Q: The target is an ATPase with chaperone activity from Burkholderiales: MADSQIDVPPSFVALYLPPGRLKPTLPREALIARHEFCEDLANLLVETARETIFRLGIAEIDVLERCERGLHLGDPPPVSREEGRWVVRRLAELMGWEDPGPLPVGGRTDEAAAGDLPRTPG

The starting nanobody, numbered sequentially like the target, is: QVQLQESGGGLVQPGSSLRLSCAASGFNISRQFMHWVRQAPGKGPEWVSSILAGLGLTNYATSVKGRFSISRDNPSKTLYLQMNSLRPEDSAVYYCARGIPGLIEEILRDSAYRGQGTQVTVSS

Computed backbone of the complex, before any changes:
């Protein structure tokens, strides 16, 4: 849900709300800024993701996996692992693609994604 | 038609500086991830730096952080790489590229996503 001016979606708030805590680990203004940054990343990827499918002929889920992996290039990465997953789930939503789901337990996204790719894209 | 053209390479001594330029046309540079990638003979491609066009965010490989600076000028559709304190291990062909960050090897294989490259050689 994308009212980016004031409200932060519950899905994004959850990234900063550890189990057993009542308040997010960031102040409200920082939480808003992080959400706007991640939302902008997802939106910037839309045009490129659409072009990549068309030109390179790779599956939608593979595009999402590559985007996620690429968001962690550099040192330090611009997003956490949790934020990166949020970005590509948001990208899938914006594209009308199947949701890749939450981060896998155990922290290896490429292996979990490979095990759950039964779809044949149109 | 998408075109990227790198320039500014050359032969320099260790410790020197160079500024690479990349002229872009045929796409909206302000709405793309832009990258510098380098490839030395007999080695695989190495990501150097990216700039997230719409957000001004820059990122660097550990091997160049603090020495290299990526920037762009949207009106002239030009991407830059300022390279300071050059070392012999920086010798490579440098490519300007666009596209999804996690597709660097695929990007280098498709000329729609990168230029022809500019040679940088650092030797004493």
């Amino acid at each position: 849900m994308a009212d980016s001016q004031i409200d932060v979606p519950p899905s994004f708030v959850a990234l900063y709300l550890p189990p057993g805590r009542l308040k997010p680990t960031l102040p409200r203004e920082a939480l808003i800024a992080r959400h706007e940054f991640c939302e902008d990343l997802a939106n910037l990827l839309v045009e490129t993701a659409r072009e990549t499918i068309f030109r390179l002929g790779i599956a939608e889920i593979d595009v999402l996996e590559r985007c996620e992996r690429g968001l962690h290039l550099g040192d330090p990465p611009p997003v956490s692992r949790e934020e990166g997953r949020w970005v590509v789930r948001r990208l899938a939503e914006l594209m009308g693609w199947e949701d890749p789901g939450p981060l896998p337990v155990g922290g290896r996204t490429d292996e979990a994604a490979a095990g759950d790719l039964p779809r044949t894209p149109g | 038609q998408v075109q990227l053209q790198e320039s500014g390479g050359g032969l320099v001594q260790p410790g020197s500086s160079l500024r690479l330029s990349c002229a872009a046309s045929g796409f909206n540079i302000s709405r793309q991830f832009m990258h510098w990638v380098r490839q030395a003979p007999g080695k695989g491609p190495e990501w150097v730096s990216s700039i997230l066009a719409g957000l001004g965010l820059t990122n660097y490989a550990t091997s160049v952080k603090g020495r290299f600076s990526i920037s762009r000028d949207n009106p002239s559709k030009t991407l830059y790489l300022q390279m300071n304190s050059l070392r012999p291990e920086d010798s490579a062909v440098y490519y300007c590229a666009r596209g999804i960050p996690g597709l660097i090897e695929e990007i280098l294989r498709d000329s729609a996503y990168r230029g022809q490259g500019t040679q940088v050689t650092v030797s004493s």

A: All structures and outcomes here are computed predictions, not measurements.

Q: The first step is Arg98Gln/Ser111Pro in CDR3. Arg98 forms a salt bridge with target Glu51, while Ser111 has no stable contact. Is this predicted to make a weaker binder?

A: No, a stronger one, and it becomes the baseline. Gln98 only grazes Glu51, and Pro111 makes no lasting contact. Binder Ile100 and Pro101 gain contacts with target Val63 and Leu45, so the loop may settle better, though neither substitution can be credited alone.

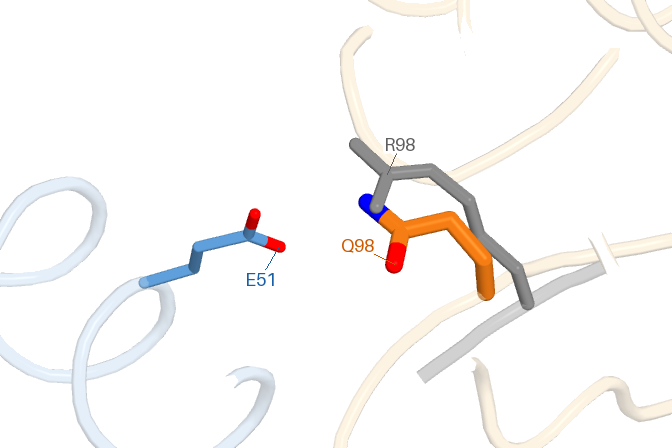
Arg98Gln beside target Glu51, with the old side chain gray, the new one orange and the target blue. Throughout, dashed lines are the polar contacts of just the one model drawn; the text counts only contacts that most of the models share.

Q: Binder Leu57 rests on target Phe37 and Pro78, and Leu103 on target Leu56 and Arg66. What's the predicted binding outcome of Leu57Phe/Leu103Tyr?

A: A reduction. Phe57 keeps the same partners, but Tyr103 holds neither of leucine's, suggesting that the ring fits poorly there.

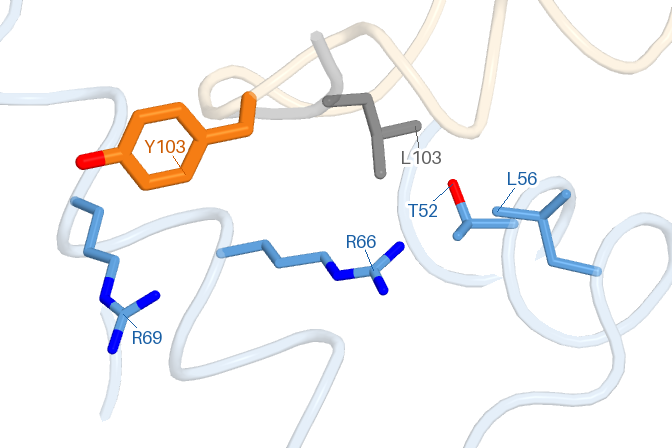
Leu103Tyr with target Thr52, Leu56, Arg66 and Arg69.

Q: Binder Ala112 just brushes target Arg55. Is the Ala112Asp variant expected to bind less or more avidly than the baseline?

A: Less avidly. Asp112 gains a salt bridge to Arg55, but binder Ile100 loses target Ala49 and Val63. The charge pair may come at the expense of the loop's packing.

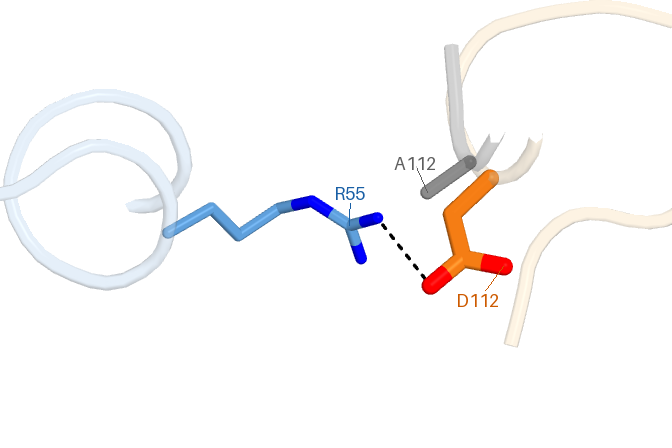
Ala112Asp with target Arg55.

Q: Phe33 in CDR1 lies against target Leu41 and Leu45, and Gly102 in CDR3 makes a backbone hydrogen bond to target Arg69. Is Phe33Ile/Gly102Thr expected to increase affinity?

A: No, a large decrease is expected. No reliable bound arrangement emerges, so there are no new contacts to interpret. Losing the ring, the glycine or both could be responsible.

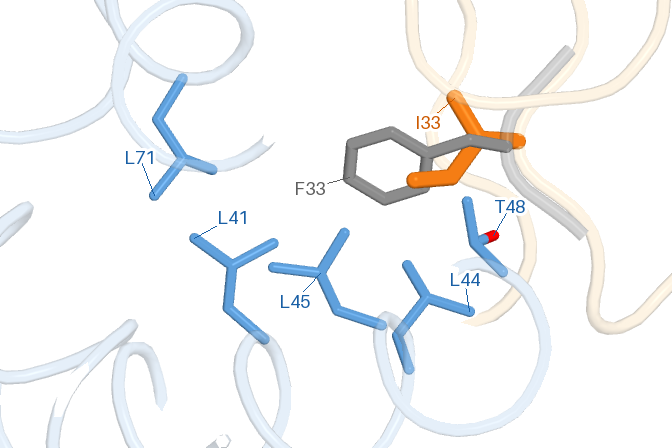
Phe33Ile with target Leu41, Leu44, Leu45, Thr48 and Leu71.

Q: Binder Asn59 touches target Gly74, and Pro101 nestles against target Leu45, Cys67 and Gly70. Does Asn59Glu/Pro101Leu improve or worsen predicted binding?

A: It worsens it greatly. Glu59 meets target Pro78 instead, Leu101 shifts to target Leu73, and binder Tyr60 loses its backbone hydrogen bond with target Asp75. Giving up proline's seat on the helices probably contributes.

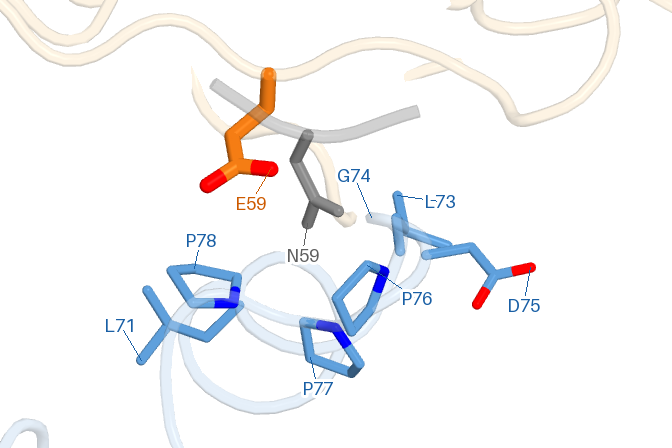
Asn59Glu with target Leu71 and the stretch from Leu73 to Pro78.

Q: If the binder carried only Gly102Trp, at the glycine bonded to target Arg69, would its modelled binding get stronger?

A: No, it would weaken sharply, and the binder cannot be placed with confidence. There is probably no room for so large a ring against the target helix.

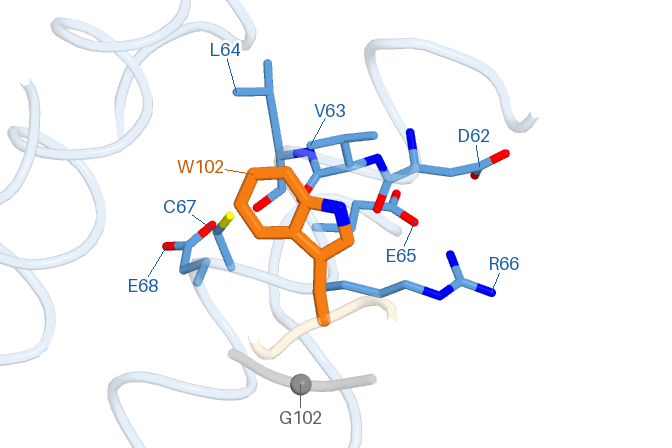
Gly102Trp laid onto the baseline's pose, with target residues Asp62 through Glu68.

Q: Binder Ile100 sits among target Thr48, Ala49, Thr52, Val63 and Cys67, with Leu57 still on target Phe37 and Pro78. Does Leu57Ile/Ile100Phe weaken predicted binding?

A: Yes, it is weaker. Ile57 loses Pro78, while Phe100 trades Thr52 for target Leu45. The ring remains well surrounded, so the cost could lie in its shape or at position 57.

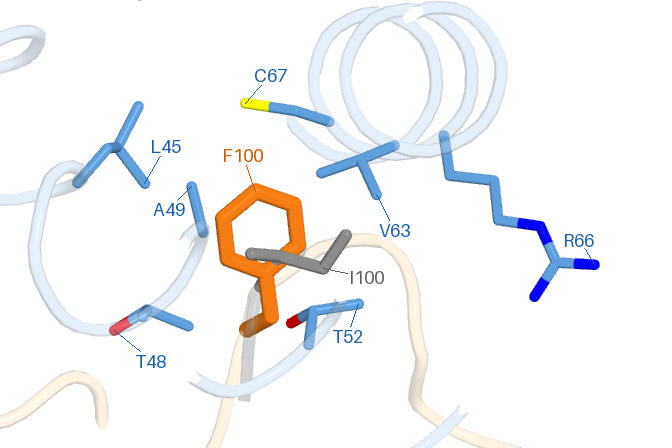
Ile100Phe with target Leu45, Thr48, Ala49, Thr52, Val63 and Cys67.

Q: Leu55 in CDR2 contacts target Asp40, Leu41 and Leu44. What's the expected outcome of Leu55Ile/Ile100Val, which also alters that enclosed isoleucine?

A: A reduction in predicted binding. Ile55 keeps only target Leu41, and Val100 only target Thr52. Different branching at one site and a shorter chain at the other seem to leave both underfilled.

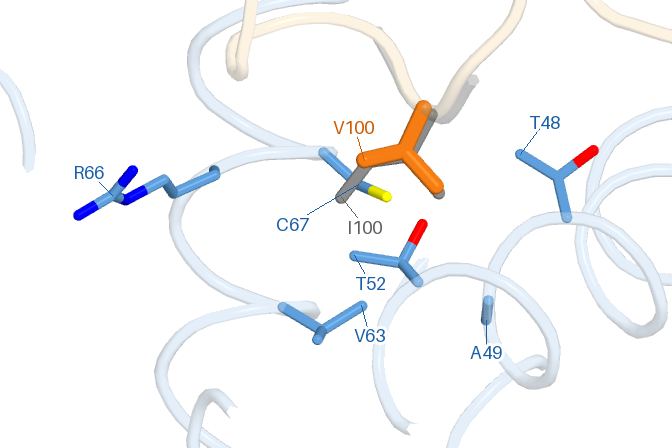
Ile100Val with target Thr48, Ala49, Thr52, Val63, Arg66 and Cys67.

Q: Phe33Tyr/Leu55Lys replaces two binder residues that share target Leu41. Should it bind less or more avidly?

A: Far less avidly, by prediction. Tyr33 merely skims target Leu45, Thr48 and Gly70. Lys55 forms a salt bridge with target Asp40 but leaves Leu41 and Leu44. Polar groups appear to be poor replacements on this leucine-rich patch.

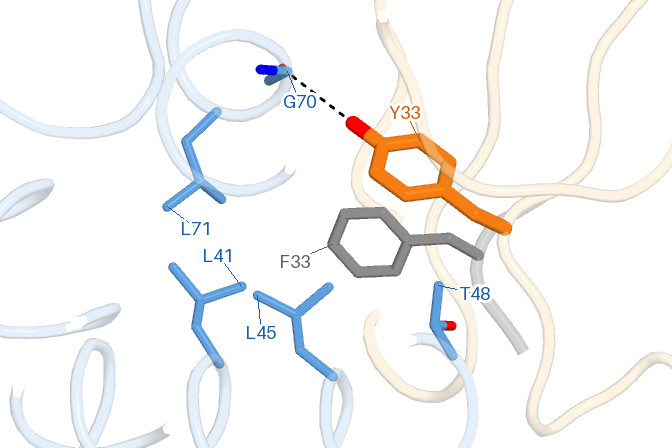
Phe33Tyr with target Leu41, Leu45, Thr48, Gly70 and Leu71.

Q: Tyr113 in CDR3 leans on target Arg55 and Leu56. Is Tyr113Ala expected to increase affinity?

A: No, a decrease is expected. Ala113 has no stable partner, presumably because a methyl group cannot reach those residues. Binder Tyr60 and Thr62 also lose their hydrogen bonds to target Asp75.

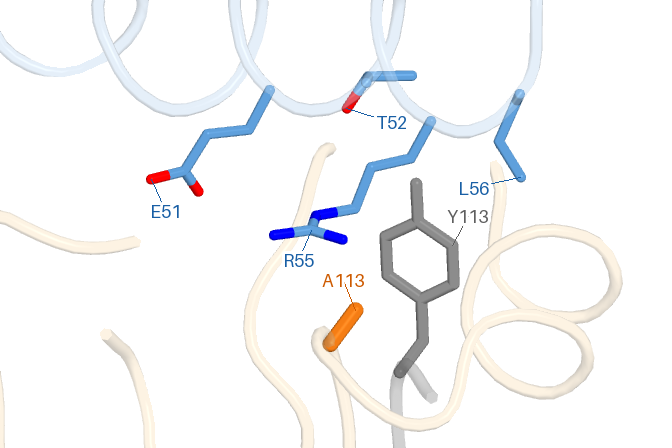
Tyr113Ala with target Glu51, Thr52, Arg55 and Leu56.

Q: Pro101Met/Tyr113Ile changes that same tyrosine and the proline on target Leu45, Cys67 and Gly70. Does it improve or worsen modelled binding?

A: It worsens it considerably. Met101 retains only Gly70, and Ile113 only target Arg55. Both give up hydrophobic partners, which may explain the drop.

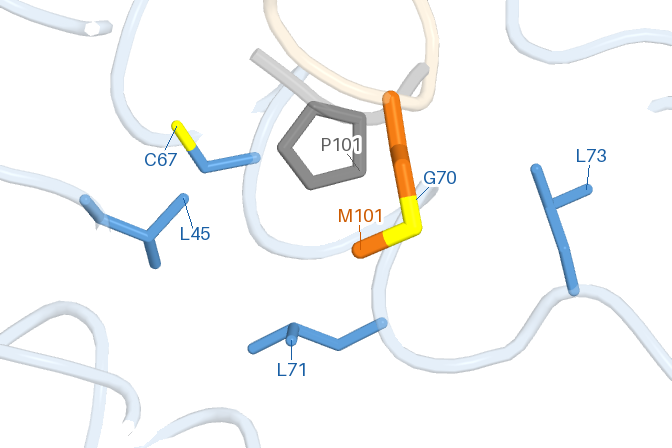
Pro101Met with target Leu45, Cys67, Gly70, Leu71 and Leu73.

Q: Arg31 in CDR1 has a salt bridge to target Glu47, and Ile100 occupies its pocket between the target helices. Would Arg31Ser/Ile100Leu strengthen predicted binding?

A: No, it would weaken instead. Ser31 loses the bridge, and Leu100 keeps target Thr48, Thr52 and Cys67 but misses Ala49 and Val63. Either loss could matter.

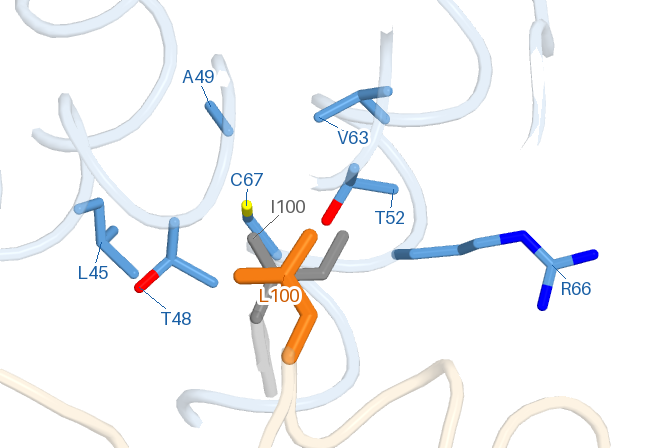
Ile100Leu with target Thr48, Ala49, Thr52, Val63 and Cys67.

Q: Does Pro101Leu alone, beside target Leu45, Cys67 and Gly70, make a weaker binder in the prediction?

A: Yes, weaker. Leu101 again exchanges those partners for target Leu73, so proline's compact, rigid ring seems to suit the site better. The drop is smaller than with Asn59Glu included, implying that the glutamate adds its own cost in that pair.

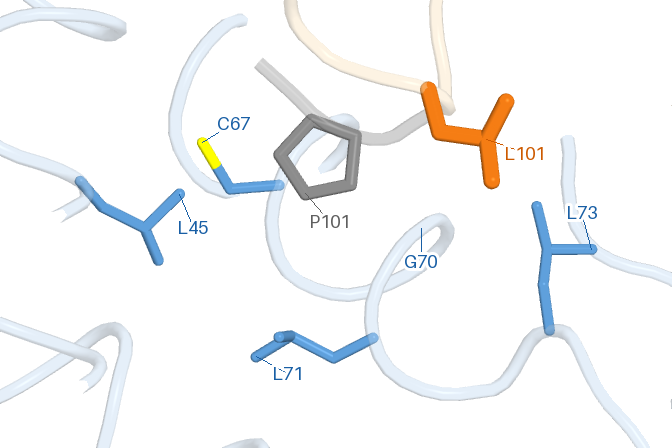
Pro101Leu with target Leu45, Cys67, Gly70, Leu71 and Leu73.

Q: Gly54 in CDR2 has no persistent contact with the target. What's the computed binding outcome of Gly54Lys?

A: An improvement, and it joins the baseline. Lys54 lies against target Leu44, probably using the hydrocarbon part of its side chain. Binder Arg31, Leu55 and Pro101 also pick up target Leu44, Phe37 and Leu71, respectively.

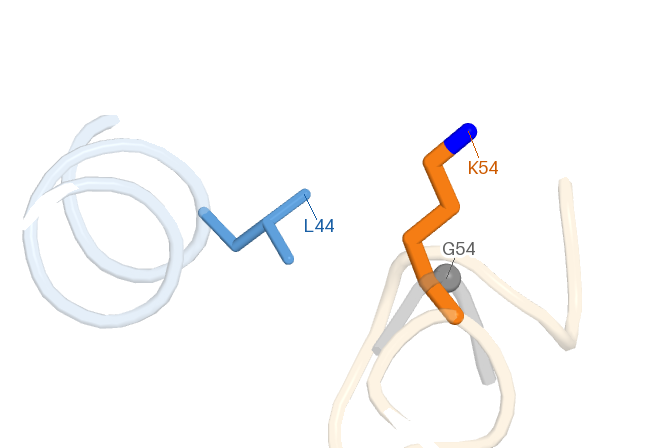
Gly54Lys with target Leu44.

Q: Binder Glu106 touches target Leu56 and pairs with Arg66, while binder Tyr113 now rests only on target Arg55. Is Glu106Asp/Tyr113Glu predicted to bind less or more avidly?

A: More avidly, so both substitutions enter the baseline. Asp106 keeps Leu56 and the salt bridge while adding close contact with Arg66. Glu113 forms a salt bridge with Arg55 and reaches Leu56. Matching both arginines with acids plausibly helps, even though binder Arg109 now lies near the like-charged Arg66. Each substitution's share is unknown.

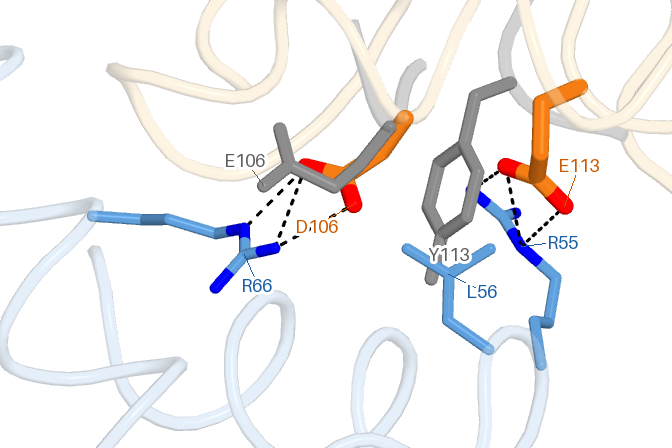
Glu106Asp/Tyr113Glu with target Arg55, Leu56 and Arg66, the old binder laid onto the new pose.

Q: Binder Pro101 now contacts target Leu45, Cys67, Gly70 and Leu71. Is Pro101Met by itself expected to increase affinity?

A: No, a large decrease is expected. Met101 touches just Gly70 and Leu73 on the target. As with leucine, a longer hydrophobic chain apparently cannot reproduce proline's fit or its restraint on the loop.

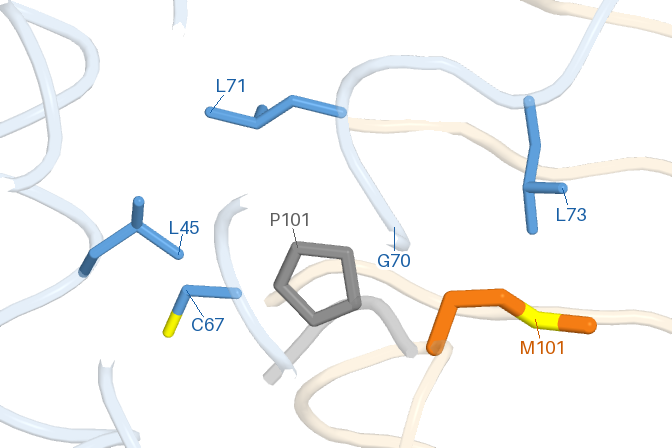
Pro101Met with target Leu45, Cys67, Gly70, Leu71 and Leu73.

Q: Binder Gly102 still has its backbone hydrogen bond to target Arg69. Does Gly102Leu improve or worsen predicted binding?

A: It worsens it severely. Leu102 presses against target Arg66 and Arg69, but the hydrogen bond is gone. Together with the tryptophan and threonine variants, this suggests that the loop needs glycine's small size or backbone freedom here.

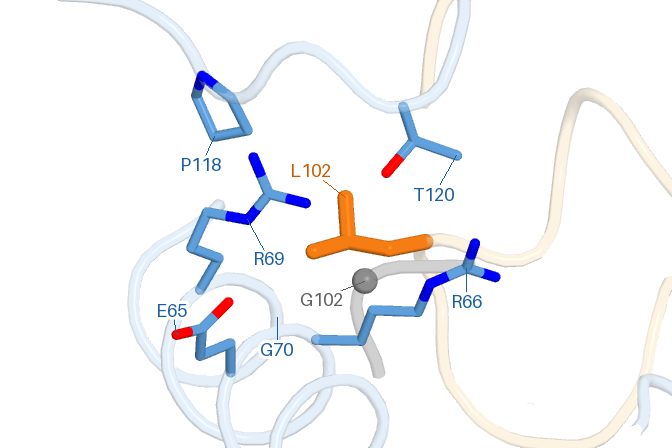
Gly102Leu with target Glu65, Arg66, Arg69 and Gly70.

Q: Binder Gln98 lightly touches target Thr48, Glu51 and Arg55, and Asp106 holds target Leu56 and Arg66. With Gln98Arg/Asp106Glu restoring the starting residues, would modelled binding get stronger?

A: No, it would weaken. Arg98 regains its salt bridge to Glu51, and Glu106 keeps the one to Arg66 but loses the packing. Binder Pro101 also loses target Cys67 and Leu71, so the longer side chains may unsettle CDR3.

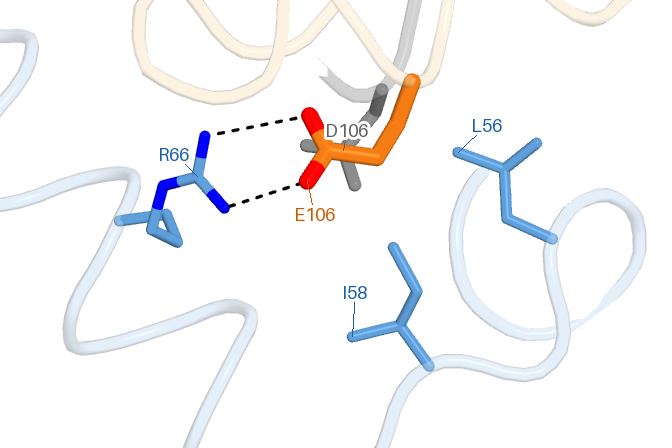
Asp106Glu with target Leu56, Ile58 and Arg66.

Q: Which design ranks best overall?

A: The one carrying Gly54Lys/Arg98Gln/Glu106Asp/Ser111Pro/Tyr113Glu: QVQLQESGGGLVQPGSSLRLSCAASGFNISRQFMHWVRQAPGKGPEWVSSILAKLGLTNYATSVKGRFSISRDNPSKTLYLQMNSLRPEDSAVYYCAQGIPGLIEDILRDPAERGQGTQVTVSS

It is predicted to bind far better than the start, with a confidently modelled interface.

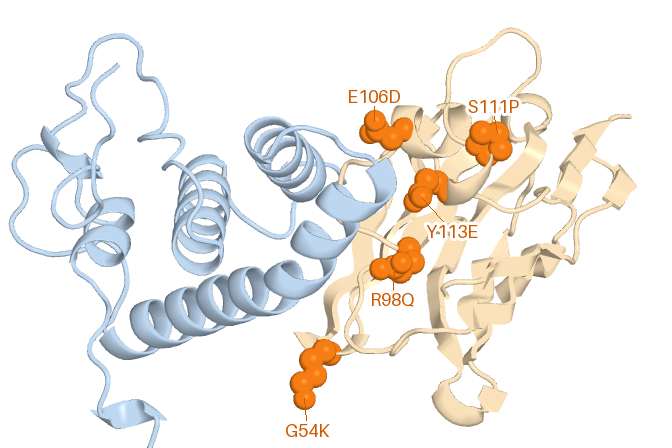
The whole final complex, target pale blue and binder pale orange, with side chains that differ from the start as orange spheres.

Q: What does this target want from a binder?

A: The predictions favor a closely fitted CDR3 against the target helices: isoleucine at 100, proline at 101 and glycine at 102. The case is clearest for Pro101 and Gly102, since Ile100 changes only alongside other substitutions.

They also favor hydrophobic Phe33 and Leu55 over the target's Leu41, Leu44 and Leu45 patch, with Lys54 reaching Leu44 and Leu57 on target Pro78. Binder Trp47, Asn59, Tyr60 and Lys65 hold the target loop from Leu73 to Asp75. Acidic Glu105, Asp106 and Glu113 meet target Arg69, Arg66 and Arg55, respectively, and Gln98 with Pro111 is preferred to the starting pair.

What they disfavor is adding a side chain at 102, replacing Pro101, trimming 113 to alanine, or making 33 and 55 polar together. A new salt bridge that comes with lost hydrophobic packing, as in the Asp112, Lys55 and Arg98 variants, is predicted to be a poor trade.